# Mutating a helical minibinder against Probable steroid-binding protein 3

The surface that this binder covered on Probable steroid-binding protein 3, from Pentapetalae, was a patch of aromatic side chains and a methionine, bordered by lysines and an aspartate. The 87-residue starting design laid its second helix across the patch, with help from its third, while its first helix met a stretch near the target's N-terminus. All structures and binding outcomes here came from computational prediction, not measurement.

Target sequence: MYPSASSSVTIRRIKAQKESLQNKDSNSPTQSSHFTSPNNKLVFSLLQTPFFLRSISKTTMEFTLQQLKQYDGTDSSKPIYVAIKGRVFDVSTGNTFYGPGGAYALFAGKDASRALAKMSKNEDDVVSNIDGLSDKEIEVLADWEKKFEAKYPVVGRVV

Starting binder sequence: SIKEKQIELIMEQAEAISVLSGEDEDDAEMNMRFLRMFVKQGDDKQAIEIIKNLLKIFKKIVKENPDNEDVISYFKSFKKEFKKLLQ

Structure prediction before any mutation:
């Protein structure tokens, strides 16, 4: 007799109930340490100048793989970065996973493209090279990239 | 095997906690996908490491949802199954 069948039905019912409740909760106010700054009007005015617009267009940083290594979580004064398909993600909010001692600390400060595509934690796979990967492995990598993009800010690219 | 059954139970409890709490399921989903891969590969050390990370996540969720008796109950079962796995 299979004991898990009733558990699966319960979970499906819970998922349906959650989806119904979430559709009714459109916006919950969040407590925020945000305070309104009078600088918002000044910043808007400065954004219209040609000099400031040029500065905004250069907000994306470029990293060599050697520079990326500085952001491996071993220096608590620095953010933690992971590169995926040439994009550099700030994963500092995931320091439980990517910081020292975390399950994915080996990816910190590195390009994890091949490792994520292969679902591998071998250090030799923590590289940018995705040559020779199967179509399924490339789809897995694309799915990981979308999940990182949804959760972590992009702060630059690898050159 | 007993490990495969225990992992399946652990994953069902983890999914229930995530759904019932309304917390960020993507953190738990990433860990569960790697957990399935490590169990398939027979890498018990890495599988246990992933479950420890899930434990940290769910402990925070329970603290943030102290009135949700269902979440607390699934968390207690999750811890119990993990303890059995270590034996």

Each trial was made on the baseline, meaning the best design up to that point, and was compared with it.

## Trial 1: Glu29 to Tyr, Phe34 to Tyr, Phe38 to Trp

Mutating Glu29 to Tyr, Phe34 to Tyr and Phe38 to Trp, all in binder helix 2, was predicted to impair binding. Glu29 had formed a salt bridge with target Lys147, Phe34 had rested against target Tyr104, Met119 and Lys121, and Phe38 had leaned on that same Lys121. The variant could not be placed reliably. The lost charge or the bulkier rings may have been responsible, but their effects could not be separated.

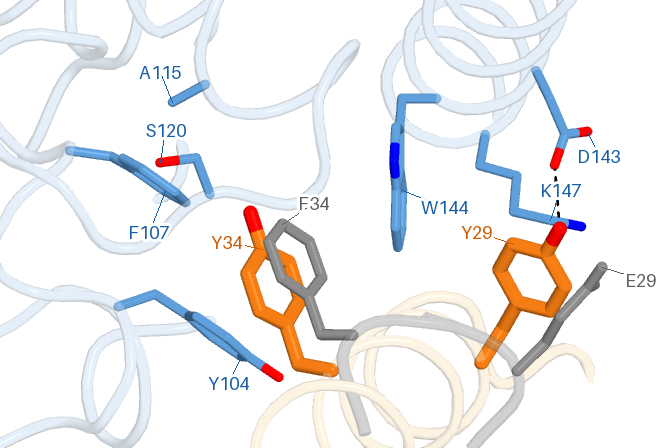
Phe34 to Tyr and Glu29 to Tyr, with old side chains in gray, new ones in orange, and target residues including Tyr104, Trp144 and Lys147 in blue. The close-ups each come from a single predicted structure, whose polar contacts are dashed; the discussion ignores those that don't recur across predictions.

## Trial 2: Ala16 to Thr, Ser21 to Pro, Ile61 to Asn

Computed binding went up with Ala16 to Thr in helix 1, Ser21 to Pro in the following loop and Ile61 to Asn in helix 3. Position 16 only grazed target Ile11 before and after, and the other two made no lasting target contact in either form. Helix 1 actually lost contacts with target Ile11, Ile14 and Lys15, so the interface did not explain the gain. Proline may have stiffened the loop, though no mutation could be credited individually. All three were carried forward.

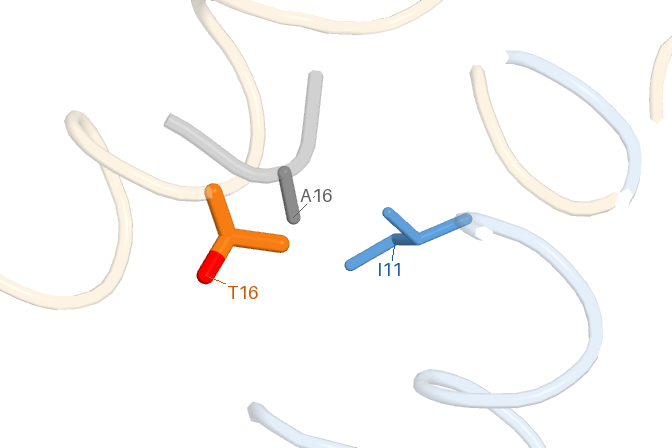
Ala16 to Thr beside target Ile11, with the old binder laid onto the new pose.

## Trial 3: Leu9 to Met

Leu9 to Met, in helix 1, was predicted to be harmful. Neither side chain engaged the target consistently. The binder shifted, and its Glu29 no longer sat near the like-charged target Asp143. That alone should have been favorable, so the contacts left this result unexplained.

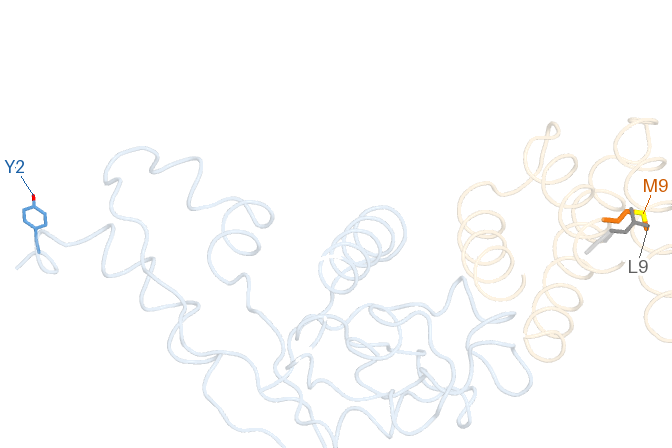
Leu9 to Met, shown with target Tyr2.

## Trial 4: Asn31 to Ile

Computed binding fell sharply with Asn31 to Ile in helix 2. Asn31 had both lain against target Tyr104 and hydrogen-bonded to it, whereas the variant had no dependable placement. Isoleucine cannot make that bond and branches close to the backbone, which suggested that this spot needed a compact polar group despite its aromatic surroundings.

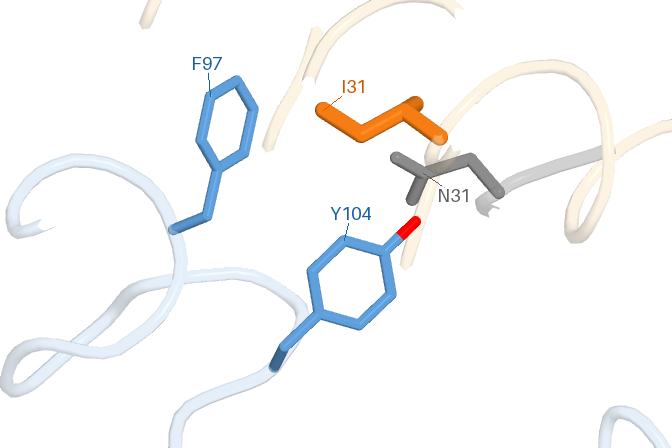
Asn31 to Ile, with target Phe97 and Tyr104.

## Trial 5: Asn31 to Ile, Gln46 to Asn, Ile50 to Val

Combining Asn31 to Ile with Gln46 to Asn and Ile50 to Val was predicted to impair binding severely. In helix 3, Gln46 had hydrogen-bonded to target Lys121, and Ile50 had pressed against target Tyr104. The new arrangement was uncertain. Since Asn31 to Ile was already very harmful alone, the two shortened side chains evidently did not rescue it, but their own cost remained unknown.

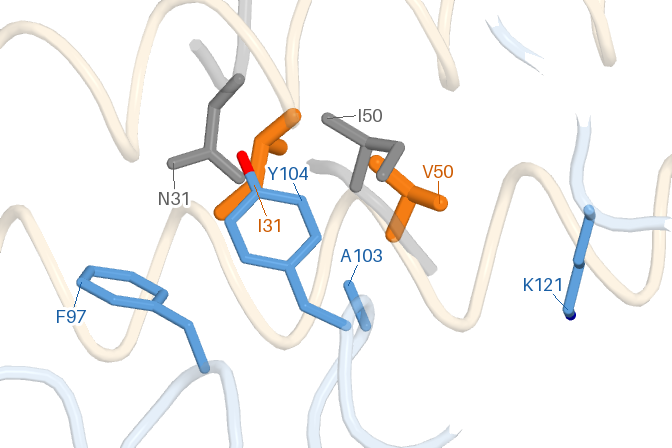
Asn31 to Ile and Ile50 to Val, with target Phe97, Ala103, Tyr104 and Lys121.

## Trial 6: Arg33 to Phe

Arg33 to Phe, in helix 2, was predicted to be very harmful. Arginine had done two jobs, pairing its charge with target Asp143 and lying against target Trp144. No trustworthy complex emerged with phenylalanine. A ring can pack against tryptophan in principle, but it offers aspartate no charge, and its rigid shape may have fitted poorly.

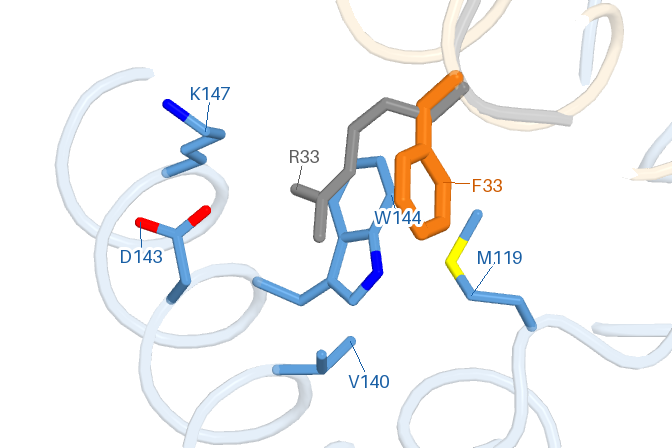
Arg33 to Phe laid onto the earlier pose, with target residues including Asp143 and Trp144.

## Trial 7: Asp24 to Glu

Asp24 to Glu, in the loop before helix 2, sent computed binding far down. Asp24 had formed a salt bridge with target Lys151, and the variant's position was too uncertain to interpret. Glutamate keeps the charge and adds only a methylene, so reach, or aspartate's ability to shape the start of a helix, probably mattered.

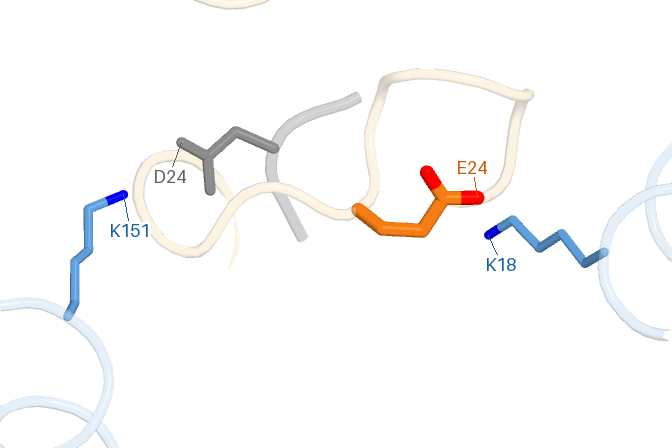
Asp24 to Glu laid onto the earlier pose, with target Lys18 and Lys151.

## Trial 8: Tyr74 to Glu

Tyr74 to Glu, in helix 4, was predicted to impair binding. The tyrosine had no persistent target contact, and the glutamate merely brushed target Thr10. As the binder moved, its Arg33 gained packing against target Lys147, but the salt bridges from binder Asp24 to target Lys151 and from binder Glu49 to target Lys121 disappeared. Those indirect losses may have outweighed the gain.

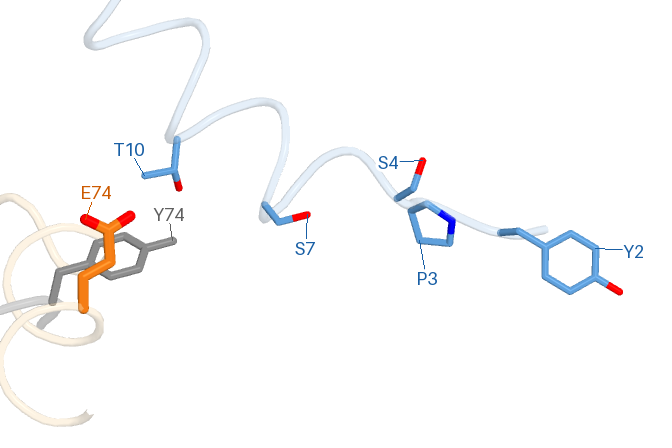
Tyr74 to Glu, with target residues including Tyr2, Ser7 and Thr10.

## Trial 9: Arg33 to Asn

With Arg33 to Asn, computed binding dropped steeply. This helix 2 variant found no convincing place on the target. Asparagine is polar but short and neutral, so it probably could replace neither arginine's salt bridge to target Asp143 nor its packing against target Trp144.

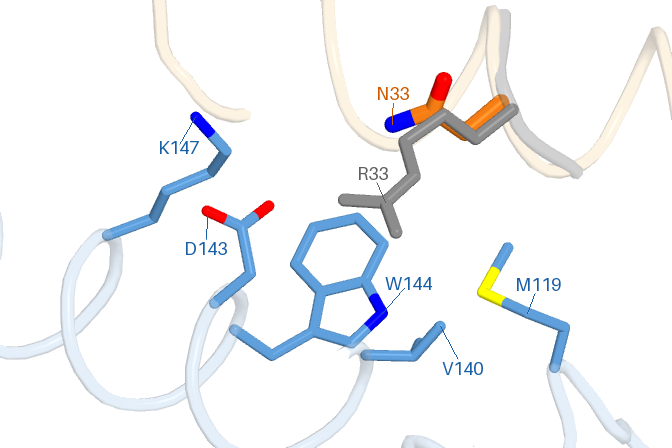
Arg33 to Asn laid onto the earlier pose, with target residues including Asp143 and Trp144.

## Trial 10: Met37 to Leu

Met37 to Leu, in helix 2, was predicted to be harmless, leaving binding about the same. Leucine sat against target Met119 as methionine had, so either hydrophobic side chain apparently served that contact. The baseline kept Met37.

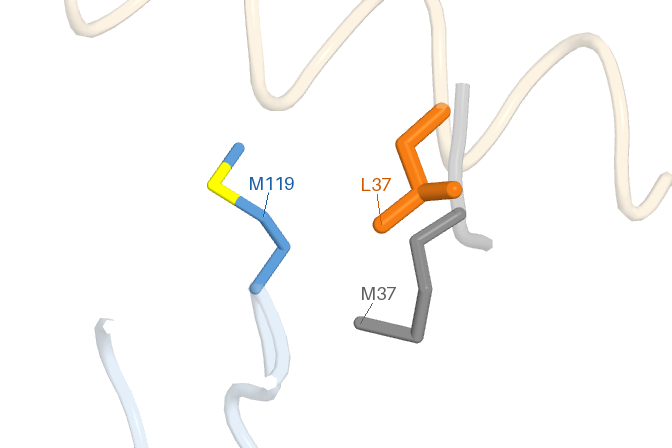
Met37 to Leu beside target Met119.

## Trial 11: Phe38 to Lys

Mutating Phe38 to Lys in helix 2 was predicted to be highly damaging to binding. The ring had rested on target Lys121, and the variant could not be positioned with confidence. An aromatic face suits a lysine's long hydrocarbon stem, whereas a second lysine probably offered less packing and added repulsion.

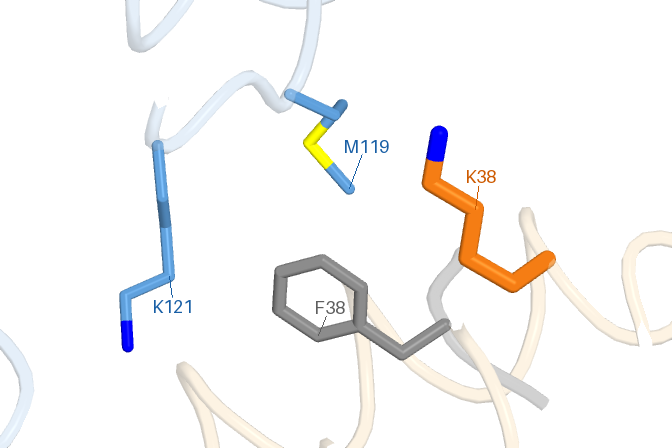
Phe38 to Lys, with target Met119 and Lys121.

## Trial 12: Arg33 to Met

Computed binding went down with Arg33 to Met. Methionine kept contact with target Trp144 and also reached target Lys147, but the salt bridge to target Asp143 was gone. The binder shifted, gaining packing through its Asp27, Met30 and Phe34 while losing the bridge from its Glu49 to target Lys121. The penalty was milder than with phenylalanine or asparagine, suggesting that a long, flexible chain did part of arginine's work and the charge supplied the rest.

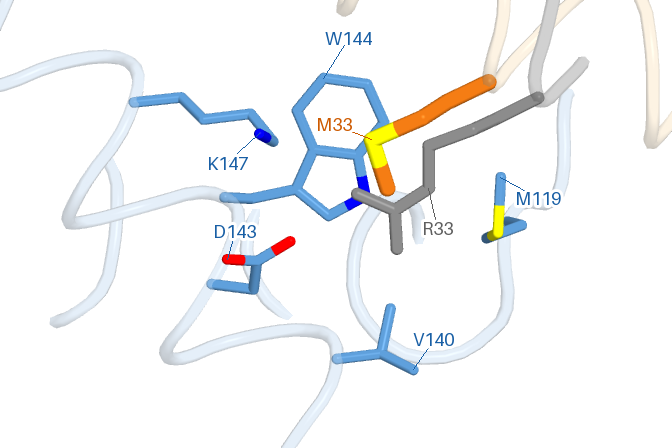
Arg33 to Met, with target residues including Asp143, Trp144 and Lys147.

## Trial 13: Glu29 to Gln

Glu29 to Gln, in helix 2, was predicted to impair binding greatly. Glu29 had packed against target Lys147 and formed a salt bridge with it, while also lying near the negatively charged target Asp143. The glutamine variant gave no reliable complex. Because the two side chains are similar in shape, the attraction to the lysine was probably worth more than relief from the nearby repulsion.

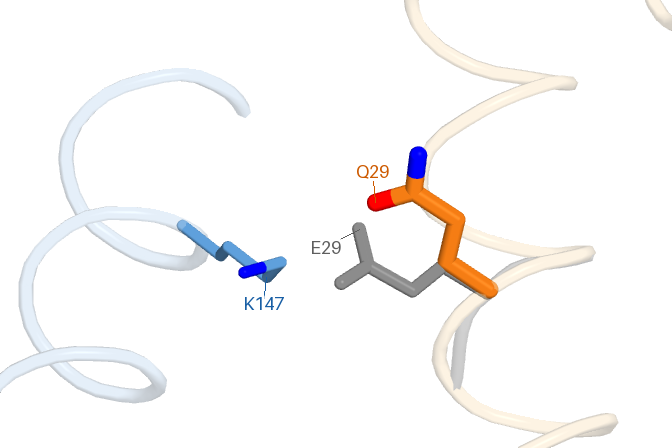
Glu29 to Gln, with target Lys147.

## Trial 14: Asn53 to Ser

Asn53 to Ser, in helix 3, raised computed binding by a large margin. Asparagine had made only glancing contact with target Thr96, Phe97, Ala103 and Tyr104, and serine still skimmed all but Thr96. The binder shifted, perhaps because the smaller side chain let it settle better against the aromatic patch, although no new contact accounted for the gain. Ser53 joined the baseline.

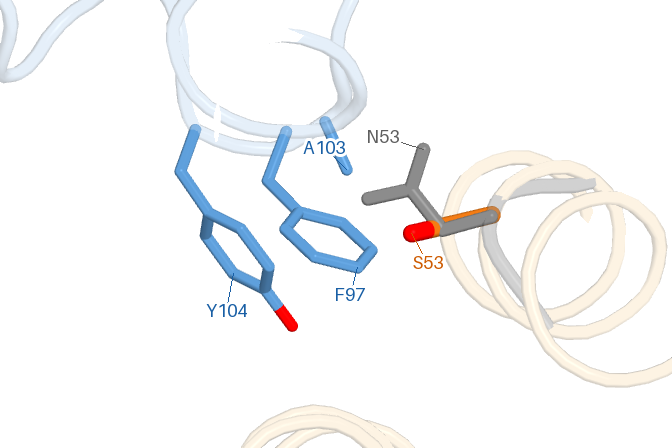
Asn53 to Ser near target Phe97, Ala103 and Tyr104, with the old binder laid onto the new pose.

## Trial 15: Asp24 to Glu

Asp24 to Glu, now made on the baseline containing Ser53, was again predicted to be very harmful. The binder moved, and the loop's salt bridge to target Lys151 was lost without Glu24 finding another stable partner. Seeing this outcome in both backgrounds strengthened the inference that the position depended on geometry as well as charge.

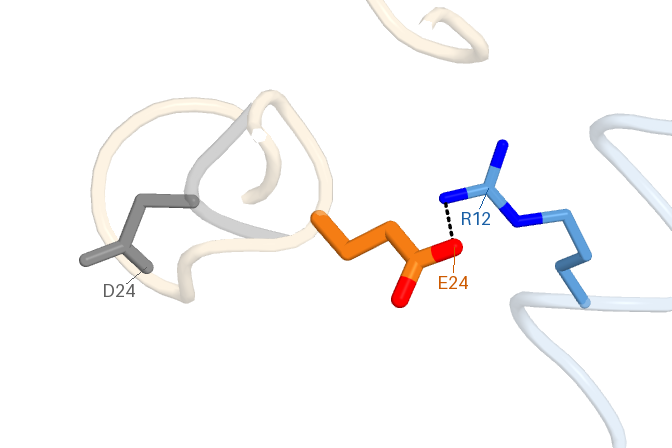
Asp24 to Glu and target Arg12, with the old binder laid onto the new pose.

## Trial 16: Met37 to Lys

Met37 to Lys, in helix 2, was predicted to improve binding. In a shifted pose, lysine preserved the packing against target Met119 and added hydrogen bonds to the backbone of target Lys118 and Met119. Its stem apparently stood in for methionine while its amino group reached backbone carbonyls. That fitted the neutral result with leucine, which could offer only packing. Lys37 was kept.

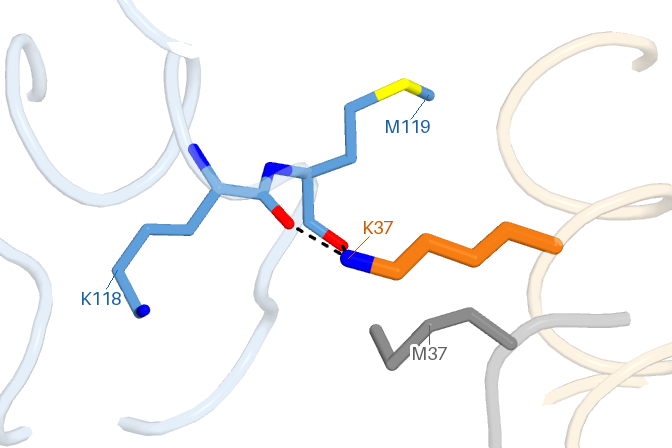
Met37 to Lys, with target Lys118 and Met119.

## The final design

The best design overall came from trial 16 and was predicted to bind far better than the start. It carried Ala16 to Thr, Ser21 to Pro, Met37 to Lys, Asn53 to Ser and Ile61 to Asn, and its interface was modelled with confidence.

Final binder sequence: SIKEKQIELIMEQAETISVLPGEDEDDAEMNMRFLRKFVKQGDDKQAIEIIKSLLKIFKKNVKENPDNEDVISYFKSFKKEFKKLLQ

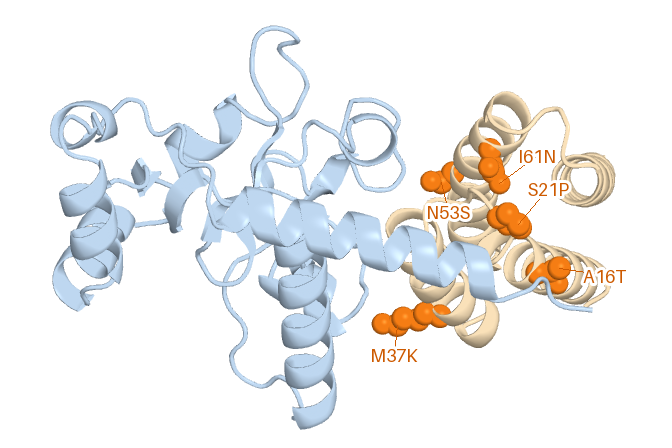
The whole final complex, with the target in pale blue, the binder in pale orange and side chains that differ from the start as orange spheres.

## What this target wanted from a binder

The predictions favored hydrophobic cover for the target's aromatic patch, supplied by helices 2 and 3. Binder Met30 and Phe34 covered target Tyr104 and Trp144, Ile50 met target Tyr104, and Ile57 met target Phe97, though none of these was mutated alone. Within that patch, the compact polar Asn31 was favored as a hydrogen-bond partner for target Tyr104, and the small serine was preferred to asparagine at binder position 53.

Around the edge, the predictions favored complementary charges of suitable length: binder Asp24 for target Lys151, binder Glu29 for target Lys147, and binder Arg33 for target Asp143. Long side chains that both packed and made polar bonds did well, as with Arg33 and with Lys37 at target Met119. Target Lys121 was served by the binder's aromatic Phe38 and a hydrogen bond from its Gln46.

The predictions argued against lengthening binder Asp24, neutralizing Glu29, making Asn31 hydrophobic, replacing Arg33 with an uncharged residue, or putting a positive charge at position 38. They also called for care away from the main contacts, since mutations at binder Leu9 and Tyr74 moved the pose and lowered computed binding.